# Reshaping a nanobody against a Streptomyces SDR family oxidoreductase

The target is an SDR family oxidoreductase from Streptomyces, possibly one domain of it: MSEQRVVLVTGGGTGIGAATARVLRTAGHQVVISGRRPEPLRRVAEETGALAHPSDVADPEAVRELVEATATAYGRLDGVVLNAGIGRGGAVGDTTAEDWEELIRTNLTGPFLLLRAAGGQQMRQR

The starting nanobody, numbered sequentially rather than by an antibody scheme: QVQLVETGGGLVQPGGSLRLSCTASGFTFSSKDMTWYRQAPGKQRELVAVIPAIDGQGNYTDSVRGRFTISRDNTKNMVYLQMNSLKPEDTAVYYCNVFGPFSWGQGTQVTVSS

Backbone model:
């Protein structure tokens, strides 16, 4: 028997994140899914039994709350699948400073904040 | 189609106890993790407790750990929250739920006041 794990999946409402949640739930693990849009999360949560926690991972307070909610839900956090991200097409000259800041917040700052929060939680679990 | 009906709230003094009940329908209850949330005045709803379908051991937010106990009865499709040593900070509308914060019943008001 494989050991049951608690896994947080960001961007878990669509694409690879949703597929990852599905596989983990089928394997008997406990899963929290997050993302900015509630409706895709709801559908995946209903399909898989994963617990949804809508969140903007670029917001440090939202990240702290997400990790705390995961630890509340299942008593531990064993892994994070860092899947949330956005892309913007177009020439570099057409990218506004605001567009760039959003890309950095979602694709870089958010993952860092999650790793920091999850690492802290895992150390408390020891 | 998910339906969740909370009962058991009321007014109690600090240090008192209440037992909340939730009747659930519209999904396969025995295979789903069940949750309690609460919403205090002026605050966002927060997750309070979870009872997983697997192993059935309750998990809690720090502020209620040791005081609240979540339990379930799969034969009646019910989830419960036994709340002991209540504090004014526990005053909120309490909601049971499944899957996350998408569909809400009316909730049940808990007021802790001297």

Nothing here is measured; every structure and outcome is a computed prediction.

## CDR3 and the helix around target R42

The first step swaps F to L at position 99. As long as this swap is included, the binder is predicted to fall far behind the starting design. Binder F99 lies against target A45 and E46 and forms a backbone-to-backbone hydrogen bond with target A52. With leucine, no reliable pose emerges. Leucine has the same backbone, so the missing flat ring is the likelier cause. The start remains the working design.

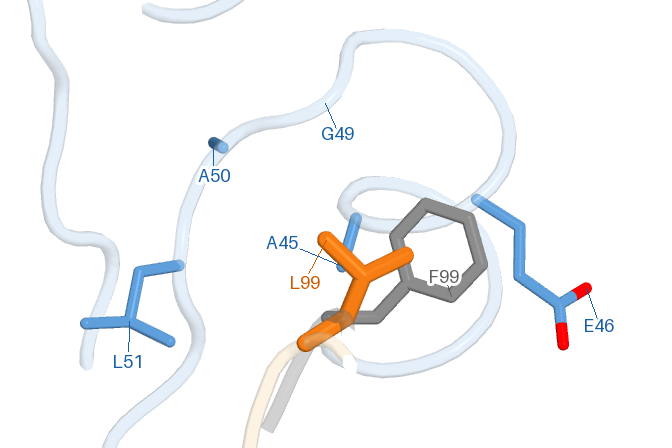
F to L at position 99 near target A45, E46 and L51, with the old side chain gray, the new one orange and target residues blue. In every panel, a dashed line is a polar contact in that particular model; a bond that most other predictions lack is treated as absent in the text.

The next step combines F to M at position 99, G to A at position 100 and F to W at position 102. Predicted affinity is sharply down, and the swaps are dropped. Binder G100 grazes target L51 and A52, while F102 nestles among target P38, L41, R42, A52 and P54. The variant cannot be placed with confidence, and no single swap can be blamed.

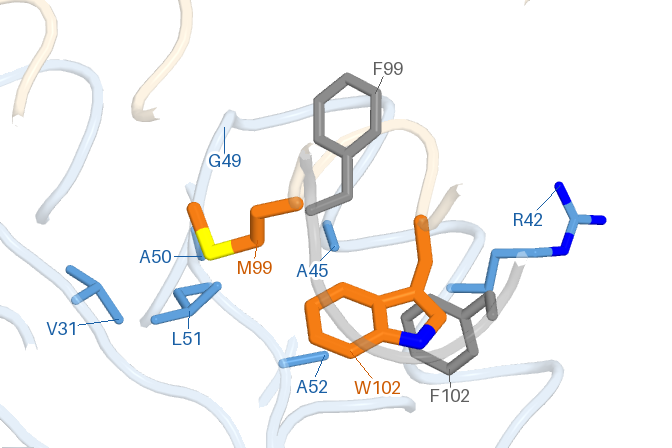
F to M at position 99 and F to W at position 102, overlaid on the earlier pose near target R42, A45 and A52.

## The patch around target A73 and Y74

With N to V at position 59, the binder is expected to bind far less readily. Binder N59, in CDR2, rests on target A73 and Y74 and hydrogen-bonds to the A73 backbone. Valine leaves the pose uncertain, perhaps because a branched, nonpolar side chain fits poorly where a small amide sat. N59 stays.

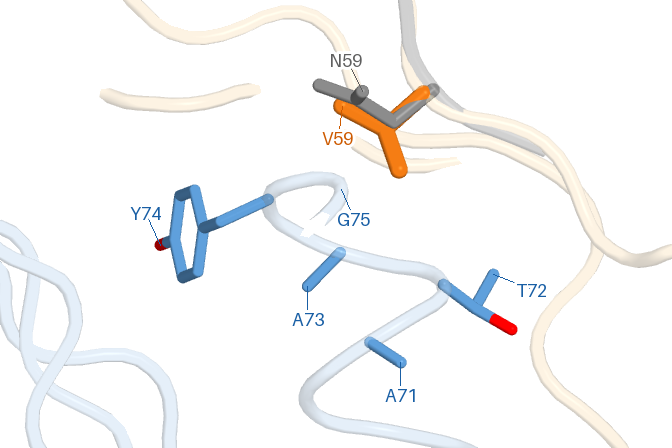
N to V at position 59, overlaid on the earlier pose near target A73 and Y74.

For D to A at position 33, the computed change in binding is a decrease. Binder D33, in CDR1, touches target Y74 and hydrogen-bonds to it. Alanine's methyl group cannot make that bond, which may be why no dependable pose appears. D33 stays.

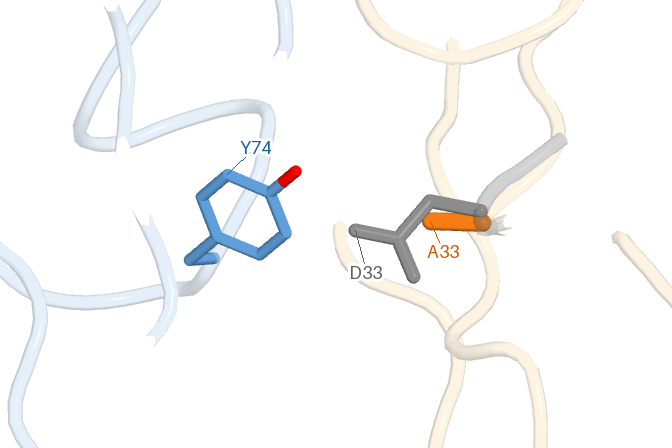
D to A at position 33, overlaid on the earlier pose beside target Y74.

Next come V to I at position 50, I to L at position 54 and N to Q at position 59. Their predicted effect on binding is strongly negative. Binder V50 and N59 both meet target A73, while I54 only brushes target Q4, G28 and Q30. Two longer side chains might crowd A73, but the variant has no trustworthy pose to show it. None is kept.

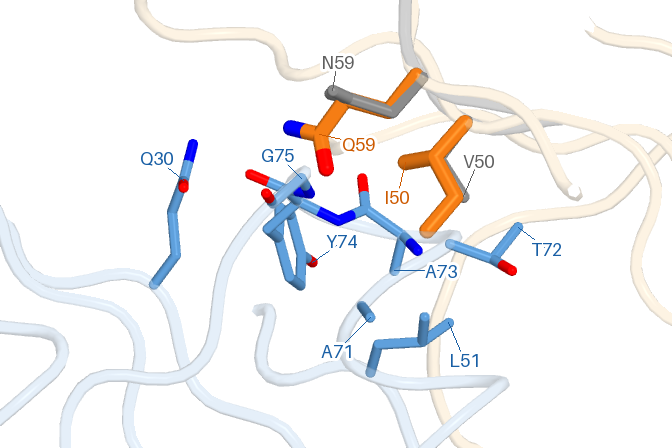
N to Q at position 59 and V to I at position 50, overlaid on the earlier pose near target L51, A73 and Y74.

## Around target E46 and Q30

The next swap is F to Y at position 99. With it included, the binder is predicted to outbind the working design. Tyrosine keeps the contacts with target A45 and E46 and the backbone bond to A52, and also reaches G49. Preserving the ring while extending it slightly may explain the gain, which comes even though binder N59 loses its hydrogen bond to target A73. Y99 joins the working design.

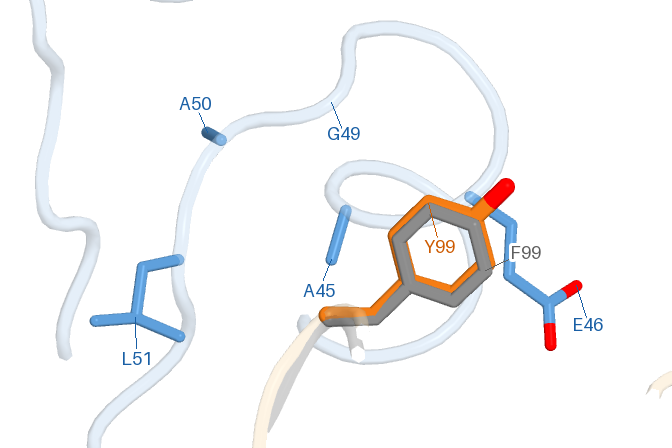
F to Y at position 99 near target A45, E46 and G49.

The following step makes K to Y at position 32, P to Q at position 52 and D to N at position 55. Modelled affinity is up, and all three carry forward. Where binder K32 met only target G49, Y32 also lies against E46 and hydrogen-bonds to its backbone. Binder Q52 keeps proline's contact with target Y74 and adds packing and a hydrogen bond to target Q30. Binder D55 skimmed target Q4, and N55 has no steady partner. The new bonds plausibly help, but this step cannot divide the credit.

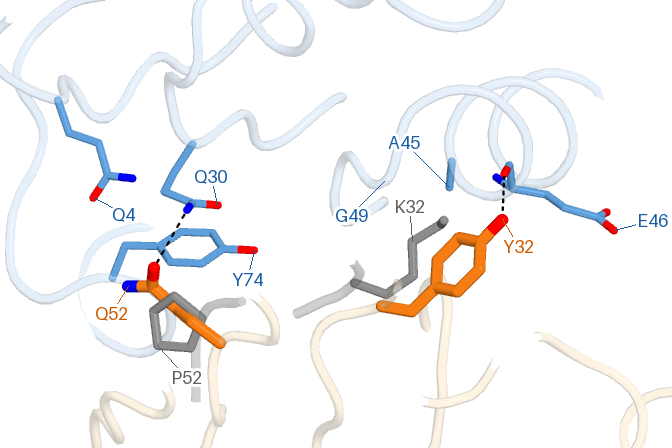
K to Y at position 32 and P to Q at position 52 near target Q30, E46, G49 and Y74.

## The surfaces flanking target L51 and A52

With V to I at position 50, Y to N at position 99 and F to A at position 102, the binder is predicted to engage the target much less readily. No convincing pose remains. Removing the rings that cover target A45 and L41 is a likely cause, although the swap beside target A73 may contribute. The working design stands.

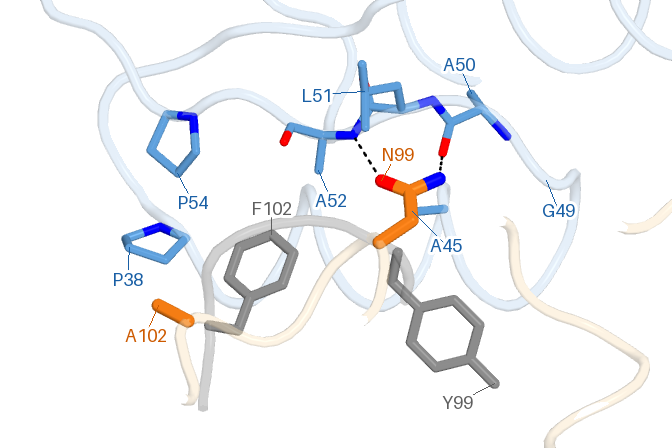
Y to N at position 99 and F to A at position 102 near target P38, A45, A52 and P54.

For F to Y at position 102, computed binding decreases. Binder F102 contacts target P38, L41, R42, A52 and P54, whereas tyrosine retains only R42. This largely nonpolar site probably accommodates a hydroxyl poorly, even though the same swap helps at position 99. F102 stays.

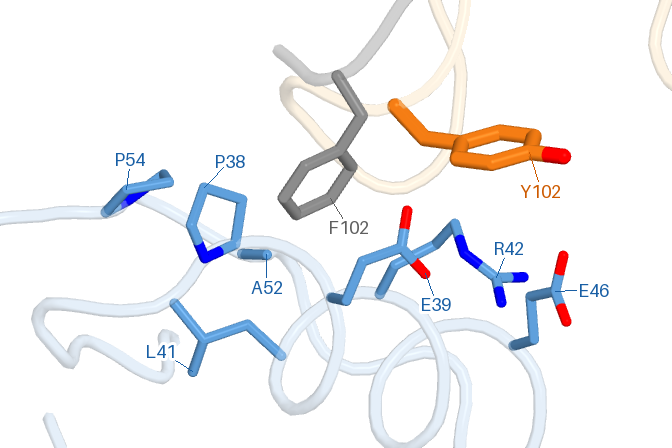
F to Y at position 102 near target P38, L41, R42 and P54.

The modelled effect of D to L at position 33 is strongly negative. The hydrogen bond to target Y74 disappears, and leucine merely skims target G49, A50, L51 and Y74. Binder Q52 also loses its packing against target Q30, while binder T61 gains contact with target T72. Aspartate, which is retained, may help hold the wider interface in register.

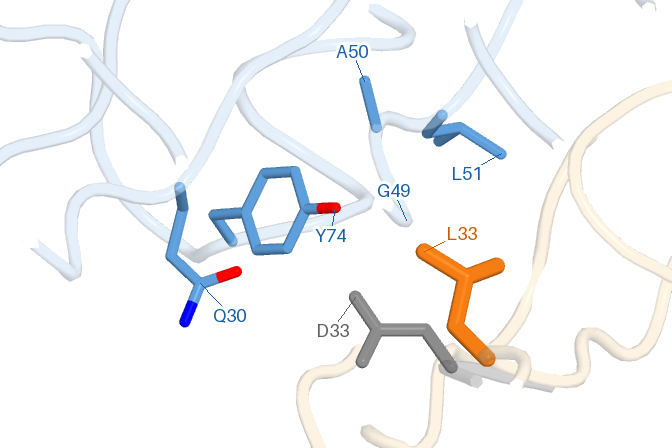
D to L at position 33 near target G49, L51 and Y74.

As long as it carries G to D at position 100, the binder is expected to trail the working design badly. Glycine sits lightly against target L51 and A52, whereas aspartate meets target R42. Opposite charges look attractive, but binder Y99 loses its backbone bond to target A52, and F102 loses target L41 and R42. Glycine probably lets CDR3 adopt the shape those contacts need, and it stays.

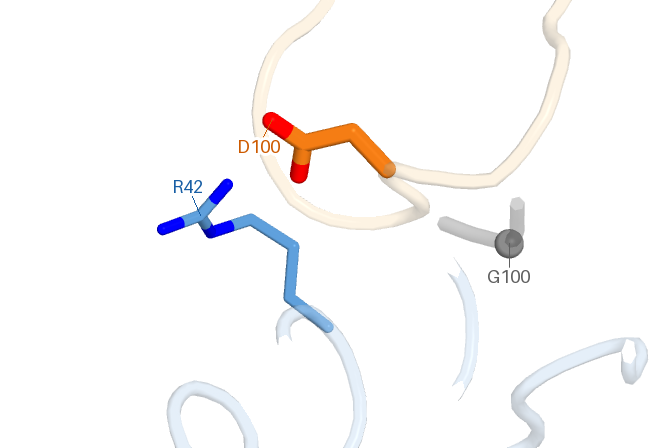
G to D at position 100 beside target R42, with the old binder overlaid on the new pose.

After Y to W at position 99, predicted affinity is about level. Tryptophan keeps the packing against target A45 and E46 and the backbone bond to A52, suggesting that this site accepts aromatic rings of different sizes. Without a clear gain, Y99 remains.

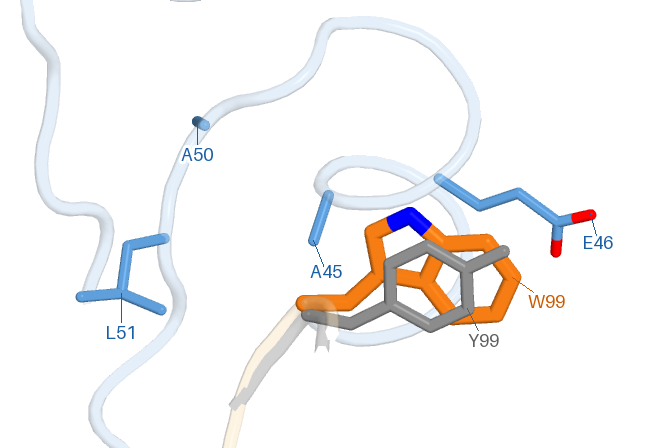
Y to W at position 99 near target A45 and E46.

Given D to E at position 33, the binder is modelled as binding far less readily. The charge is unchanged, yet a pose with a hydrogen bond to target Y74 gives way to no reliable pose at all. Reach apparently matters as well as charge, since glutamate is just one carbon longer. D33 stays.

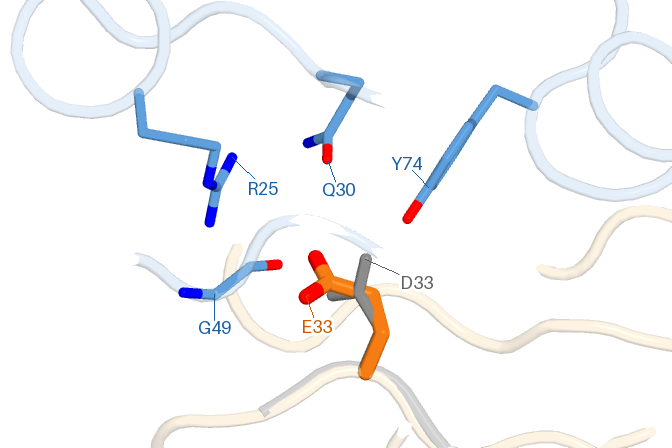
D to E at position 33, overlaid on the earlier pose near target Q30, G49 and Y74.

For T to L at position 35, there is essentially no computed change in binding. Both side chains lean on target L51, so the extra nonpolar bulk seems to add little. The working design keeps T35.

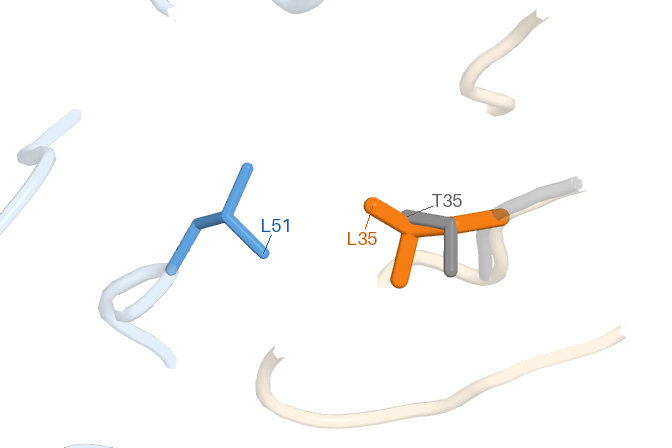
T to L at position 35 beside target L51.

## Across the three binder loops

The next step joins Y to A at position 32, D to T at position 33 and N to Q at position 59. The predicted effect is heavily negative, and the pose becomes uncertain. The swaps replace the residues that hydrogen-bond to target E46 and Y74 and lengthen one beside target A73, so any of them could be responsible. All are dropped.

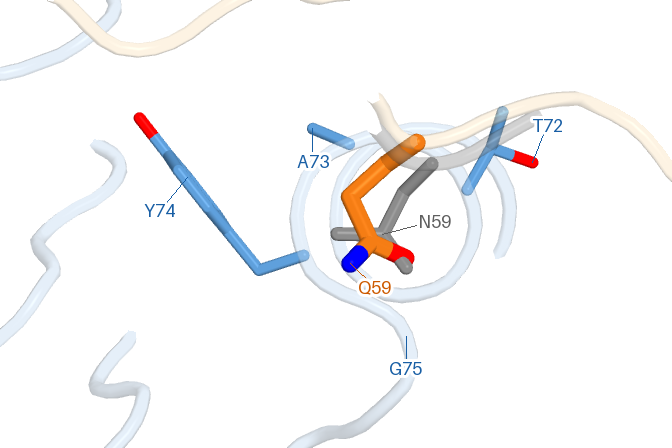
N to Q at position 59 near target T72, A73 and Y74.

With Q to K at position 52 included, the binder is predicted to underperform the working design. Lysine still touches target Q30 and Y74 but lacks glutamine's hydrogen bond to Q30. The original proline lacks it too, which suggests that the bond is useful. Q52 stays.

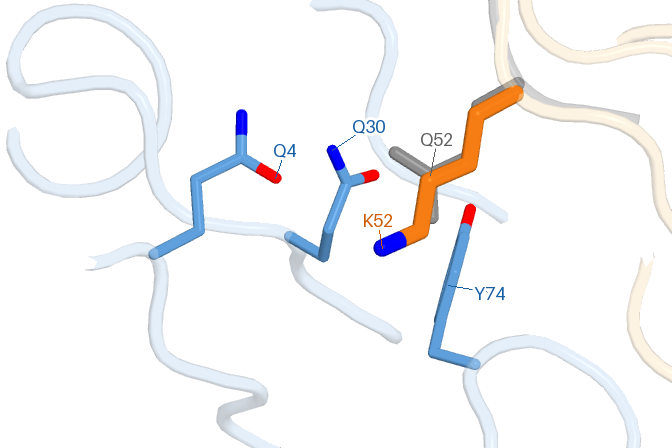
Q to K at position 52 near target Q4, Q30 and Y74.

After I to S at position 54, predicted affinity is up, and serine enters the working design. Both residues make only glancing contact with target Q30, so the contacts do not explain the gain.

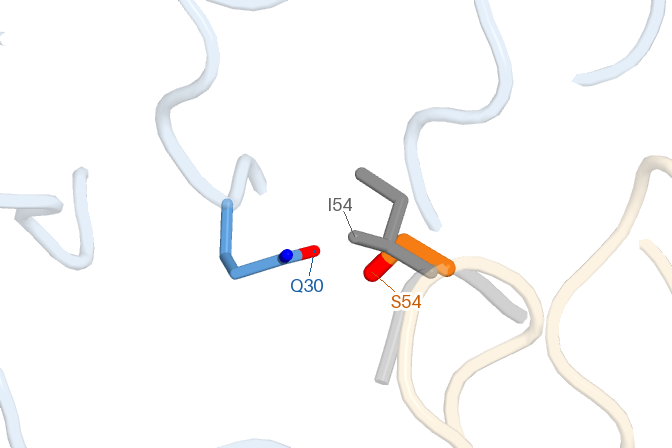
I to S at position 54 beside target Q30.

With Y to F at position 99, P to G at position 101 and F to R at position 102, the binder is expected to bind much less readily, and it has no dependable pose. Phenylalanine at 99 supports a pose in the starting design, so suspicion falls more on the other swaps. Glycine removes the proline ring that rests on target P54, and arginine brings charge to the mostly nonpolar site around target L41. None is kept.

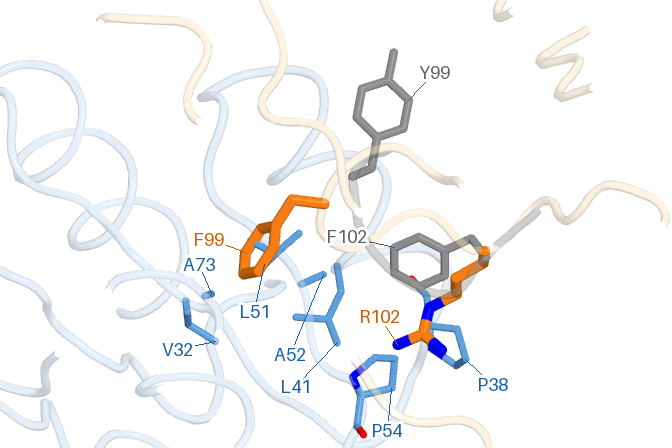
Y to F at position 99 and F to R at position 102, overlaid on the earlier pose near target P38, L41, A52 and P54.

## The whole interface

The best design carries K to Y at position 32, P to Q at position 52, I to S at position 54, D to N at position 55 and F to Y at position 99. It is predicted to bind far better than the start, with a confidently modelled interface.

Its sequence: QVQLVETGGGLVQPGGSLRLSCTASGFTFSSYDMTWYRQAPGKQRELVAVIQASNGQGNYTDSVRGRFTISRDNTKNMVYLQMNSLKPEDTAVYYCNVYGPFSWGQGTQVTVSS

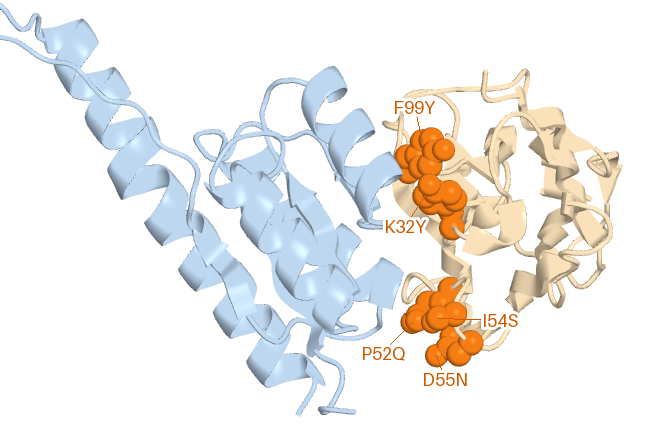
The final complex, with the target pale blue, the binder pale orange and side chains that differ from the start as orange spheres.

In the binder's CDR3, the predictions favor tyrosine or tryptophan at 99, lying over target A45 and E46 with its backbone bonded to target A52. They favor glycine at 100 and phenylalanine at 102, in the site formed by target P38, L41, R42, A52 and P54. Binder P101 also rests on target P54, though it is never changed alone.

In the other loops, they favor polar groups of the right reach: binder D33 bonded to target Y74, Q52 bonded to target Q30, and N59 against target A73 and Y74. Binder Y32 adds a bond to the target's E46 backbone, although its own contribution is not isolated, and serine is preferred to isoleucine at 54. Binder L47 and V50 supply nonpolar contact around target A73, while position 35 accepts threonine or leucine.

The predictions argue against losing the ring at binder position 99, putting aspartate at 100, adding a hydroxyl at 102, or using lysine at 52 or valine at 59. At position 33, they disfavor every replacement tried, even the closely related glutamate.